The target is a group II intron maturase-specific domain-containing protein from Actinomycetes.

Target sequence: MFLAFLPAASADAVKRMGAVIRTWRLHLRTTTDLAELAWWINPVVRGWMNYYGYFYRTELFPLLRRINTYLVRWARRRFKRLRSFKRAHRWWKDLVQRPPALFAHWAWMTEF

Starting binder: DEEEEDIDDDIEFVIFLLGYGAEKLIKYIKSGDPNDPEIIEAVRSFKEYVEDAIEIIIDIREEEEEEE

All structures and binding effects here are computed predictions, not experimental measurements.

## Variant 1

Q: What does D9E+E48R+E55R do to the starting binder, our first incumbent?

A: The modelled interaction gets much weaker, with no reliable pose. D9, in the binder's N-terminal loop, pairs with target R83, while E48 and E55 on helix 2 pair with target R65, R22 and R66. Facing these arginines with more arginines probably creates repulsion.

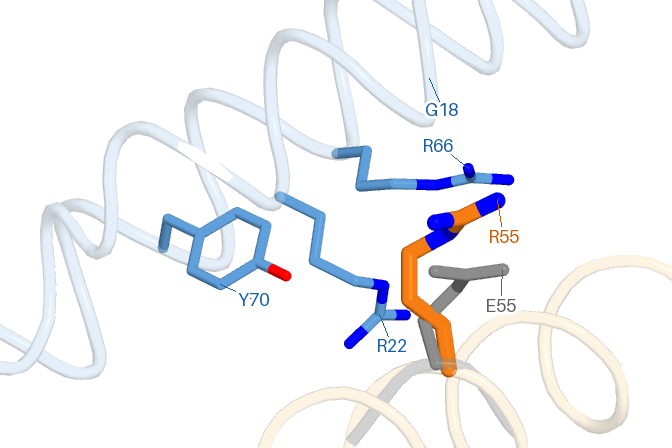
E55R overlaid on the earlier pose near target R22 and R66, with the old side chain gray, the new orange and target residues blue. In every panel, a dashed line is a polar contact in that particular model; a bond that most other predictions lack is treated as absent in the text.

## Variant 2

Q: How does D10E+E48S+E55K fare?

A: It is computed to be strongly unfavorable, and its placement is uncertain. D10, on helix 1, forms salt bridges with target R73 and R77, and glutamate keeps that charge. Serine removes the acid at 48, and lysine reverses the charge at 55, the likeliest culprit.

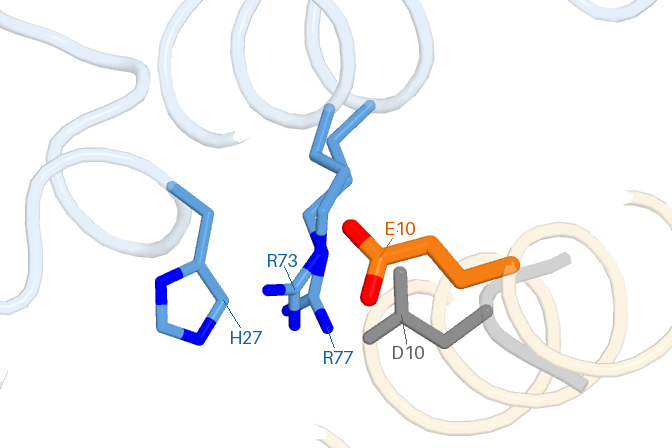
D10E overlaid on the earlier pose near target R73 and R77.

## Variant 3

Q: What about D10Q+F13A+F16L, all on helix 1?

A: Predicted binding weakens sharply, and no dependable pose emerges. In the incumbent, F13 lies against target T69, V72, R73, F85 and F112, and F16 against F85. Removing both rings probably strips away hydrophobic contact, while Q10 gives up a charge.

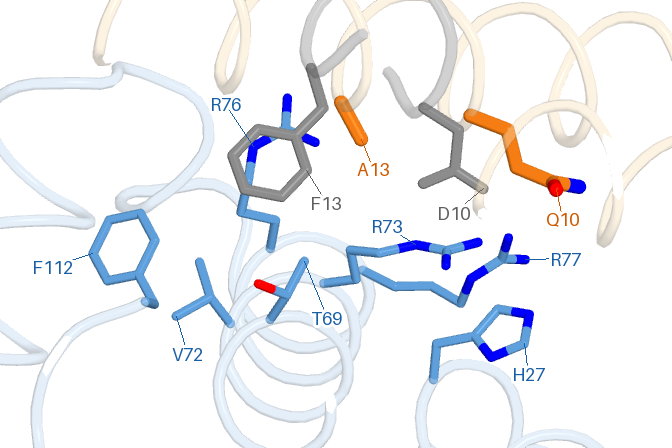
F13A and D10Q near target V72, R73, R77 and F112.

## Variant 4

Q: What follows from Y49L+I56Q on helix 2?

A: The modelled interaction gets stronger, making this the incumbent. Y49 has no lasting contact, whereas L49 rests on target R65. Position 56 leaves target R73 for R66 and T69, polar neighbors that may suit glutamine. The binder also shifts, and its I7 backbone gains hydrogen bonds to target R76 and R83. Neither swap can claim the gain alone.

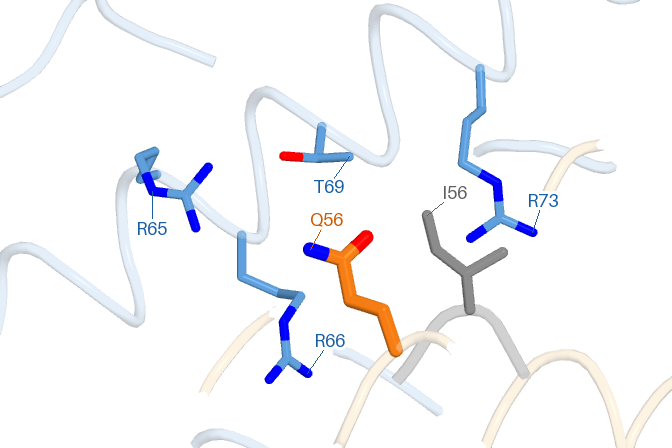
I56Q near target R66, T69 and R73.

## Variant 5

Q: Where does D8G+F13I+L17V lead?

A: It is predicted to weaken binding. Glycine forfeits the loop's D8 salt bridge with target R83. On helix 1, I13 loses target V72 while reaching F112, and V17 keeps F112 but loses F85. The smaller side chains may cover this hydrophobic patch less fully.

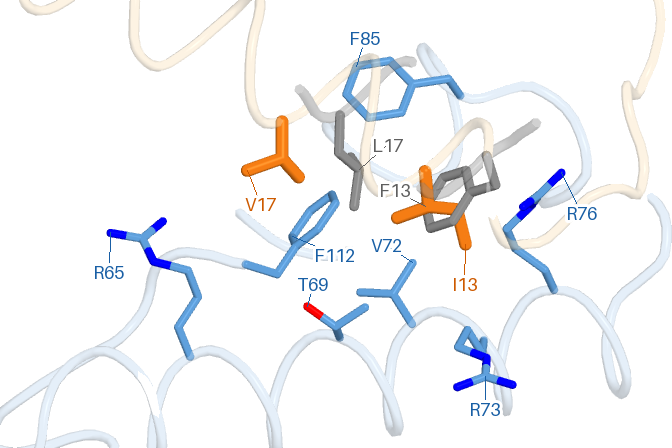
F13I and L17V near target V72, F85 and F112.

## Variant 6

Q: And D9N+Q56I?

A: Predicted binding is essentially unchanged, so the incumbent stays. D9 only grazes target R76, whereas N9 hydrogen-bonds to it and lies against R83. Isoleucine 56 returns to target R73, the pose moves, and the binder's I7 backbone bonds disappear. Gains and losses may cancel.

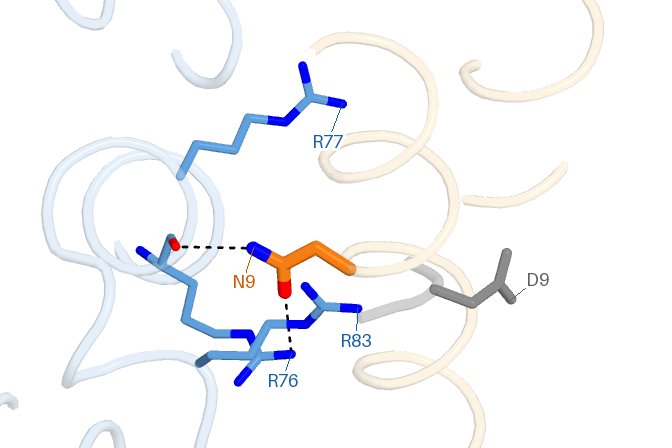
D9N near target R76 and R83.

## Variant 7

Q: How does helix 2 respond to D52E+Q56N+E63R?

A: The combination is computed to be highly unfavorable, leaving no trustworthy pose. D52 pairs with target R65 and R66, and Q56 touches R66 and T69; their replacements mainly alter reach. E63 pairs with target R25 and R73 and hydrogen-bonds to H27, so an arginine there probably meets repulsion.

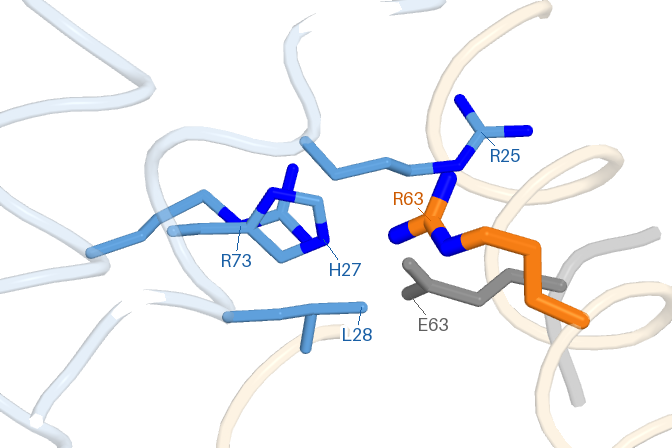
E63R near target R25, H27 and R73.

## Variant 8

Q: What happens with E3L+F13D+F16K?

A: The modelled interaction gets far weaker, and the binder cannot be placed reliably. Loop residue E3 merely brushes target S84. F13 and F16, however, cover target V72, F85 and nearby arginines, and charged replacements are probably poor partners for those nonpolar side chains.

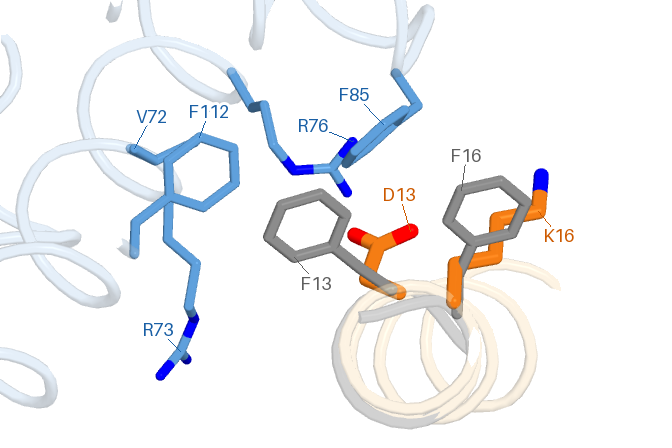
F13D and F16K overlaid on the earlier pose near target V72 and F85.

## Variant 9

Q: What is the effect of E48S+D59L?

A: Predicted binding weakens. E48 leans on target P62, which serine hardly reaches. D59, further along helix 2, pairs with target R22 and R25 and hydrogen-bonds to Y70. Leucine keeps only nonpolar contact with R22, and losing that polar network is the likelier cost.

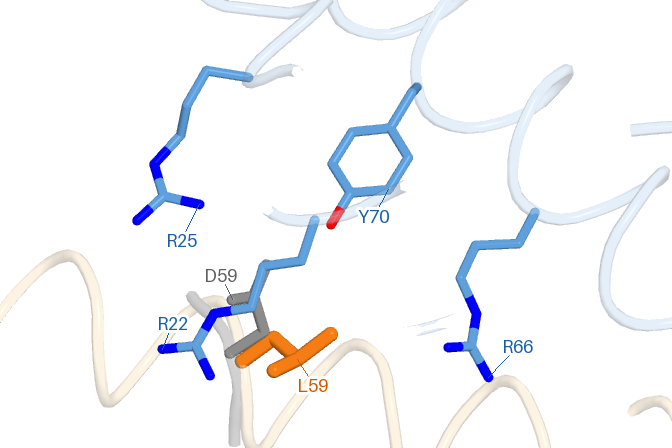
D59L near target R22, R25 and Y70.

## Variant 10

Q: What comes of L17H+L49Q+E55Y?

A: It is predicted to strengthen binding and becomes the incumbent. H17 retains leucine's contacts with target F85 and F112, while Q49 lets go of R65. Y55 trades a salt bridge with target R66 for packing, plausibly because a ring lies well against arginine. Elsewhere, binder F13 gains target F85 and A88, and E4 reaches K86. Credit cannot be divided among the swaps.

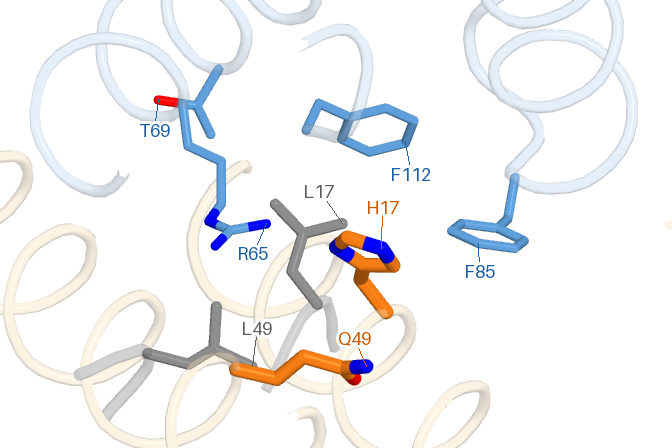
L17H and L49Q near target R65, F85 and F112.

## Variant 11

Q: How do the neighboring swaps Y55Q+Q56I perform?

A: They are computed to be unfavorable. Position 55 still touches target R66, and 56 still touches T69, so local contacts explain little. The distant loop rearranges, with binder E4 losing target K86 and I7 losing its backbone bond to R76.

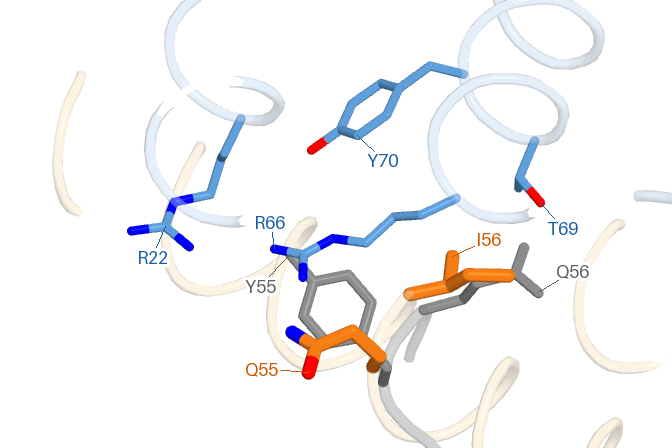
Y55Q and Q56I near target R66 and T69.

## Variant 12

Q: What should we expect from E5S+Y55H?

A: The modelled interaction gets considerably weaker. Loop residue E5 only skims target S84, and serine makes no lasting contact. H55 loses tyrosine's hold on target R66, and the pose shifts, costing binder E4, D6 and I7 contacts. These losses may contribute, as may the missing acid at 5.

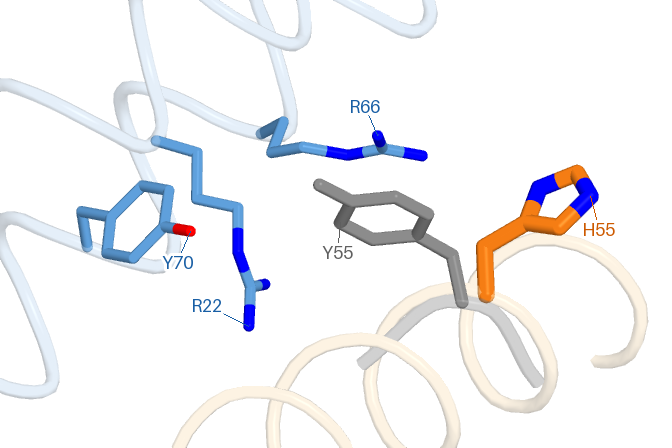
Y55H near target R22, R66 and Y70.

## Variant 13

Q: What does D9N+F16M+Q56I produce?

A: Predicted binding weakens greatly. N9 gains hydrogen bonds to target R76, M16 keeps F85, and I56 moves from T69 to R73. The shifted binder loses its E4 contact with target K86 and its I7 bond to R76. D9N+Q56I is neutral in variant 6, but the incumbent differs, so F16M cannot take the blame alone.

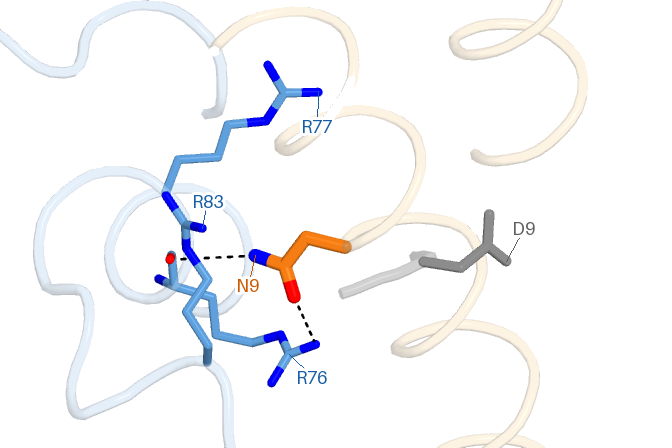
D9N near target R76, R77 and R83.

## Variant 14

Q: How about E4I+H17L?

A: This pair is computed to be very unfavorable. Loop residue E4 lies against target S84 and K86, whereas isoleucine scarcely meets S84. L17 keeps target F85 and F112, though binder F13 loses A88. Removing an acid beside a lysine may matter, but the swaps are not separated.

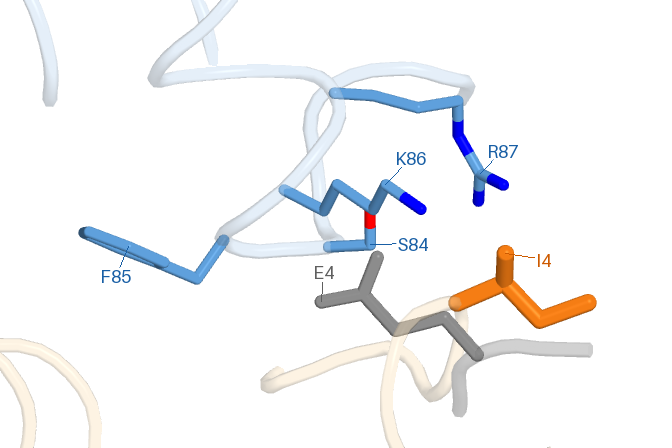
E4I near target S84, K86 and R87.

## Variant 15

Q: What results from F16M+E51D+D52N?

A: The modelled interaction stays about level, and the incumbent remains. M16 still rests on target F85, and position 51 makes no lasting contact with either acid. N52 exchanges a salt bridge with target R65 for a hydrogen bond to T69 while still touching R65, so charge seems dispensable here.

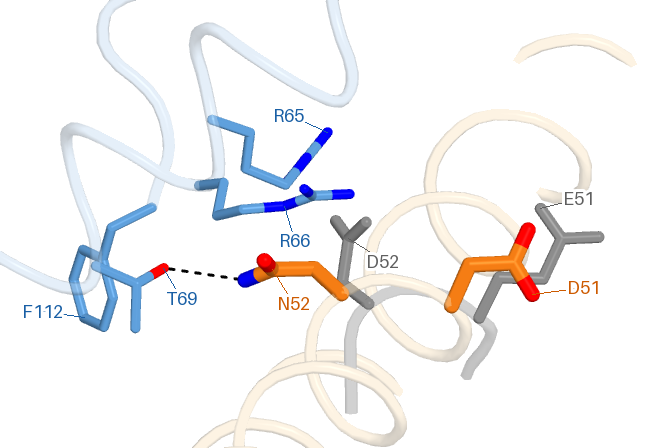
D52N and E51D near target R65 and T69.

## Variant 16

Q: What does E4I+F13D+Y55K bring?

A: It is predicted to weaken binding severely, with no credible pose. The swaps remove an acid beside target K86, replace the ring covering V72, R76, F85 and A88 with a charge, and put lysine opposite R66. Any of these could contribute.

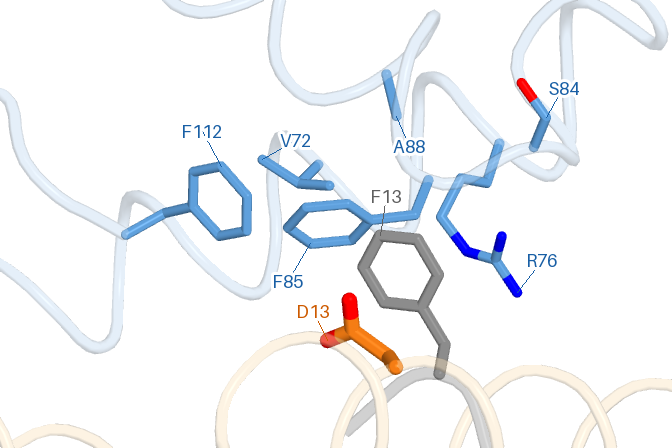
F13D overlaid on the earlier pose near target V72, F85 and A88.

## Variant 17

Q: Where does E48S+D52N+Y55Q leave us?

A: The modelled interaction gets stronger, and this variant takes over as incumbent. S48 and N52 give up salt bridges with target R65, though N52 still lies against it, and Q55 keeps R66. Binder D59 trades target R73 for a salt bridge with R66 and a backbone bond to R22, while D1 pairs with K86. Each swap also appears in a neutral or weaker variant, so context seems to matter.

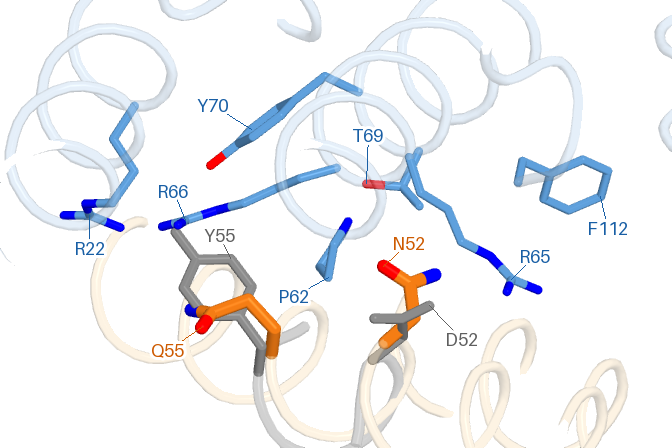
D52N and Y55Q near target R65, R66 and T69.

## What the target wants

The best design overall is variant 17, predicted to bind far more strongly than the start. It carries L17H+E48S+Y49Q+D52N+E55Q+I56Q.

Final binder: DEEEEDIDDDIEFVIFHLGYGAEKLIKYIKSGDPNDPEIIEAVRSFKSQVENAIQQIIDIREEEEEEE

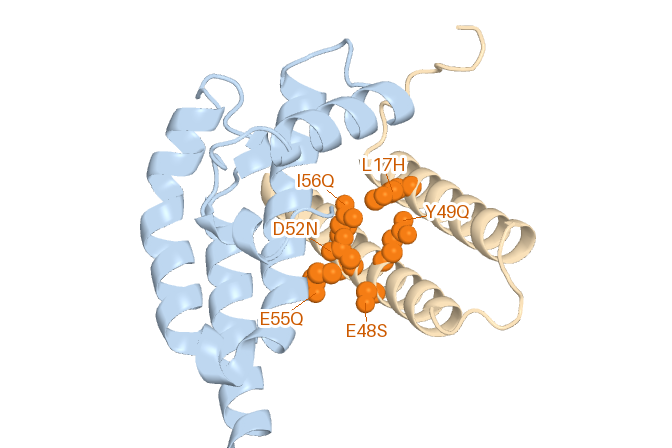
The final complex, with the target pale blue, the binder pale orange and side chains changed from the start as orange spheres.

The predictions favor acids around a ring-rich patch, although every variant combines swaps, so preferences at single positions are inferred.

In the binder's loop, D1, E4 and D8 pair with target K86, R87 and R83, while the I7 backbone holds R76 and R83. On helix 1, D10 pairs with target R73 and R76. Binder F13, F16, H17 and Y20 surround target F85, with F13 also covering V72 and A88. A large aromatic is favored at 13, whereas methionine can be tolerated at 16.

On helix 2, neutral amides at 52, 55 and 56 fit against target R65, R66 and T69, and tyrosine also serves at 55. Beyond them, acidic D59, E62, E63 and E66 converge on target R22, with further links to R25, H27, R66, Y70 and R73.

The predictions argue against positive charges at 48, 55 or 63, smaller or charged side chains at 13, and greasy replacements for E4 or D59.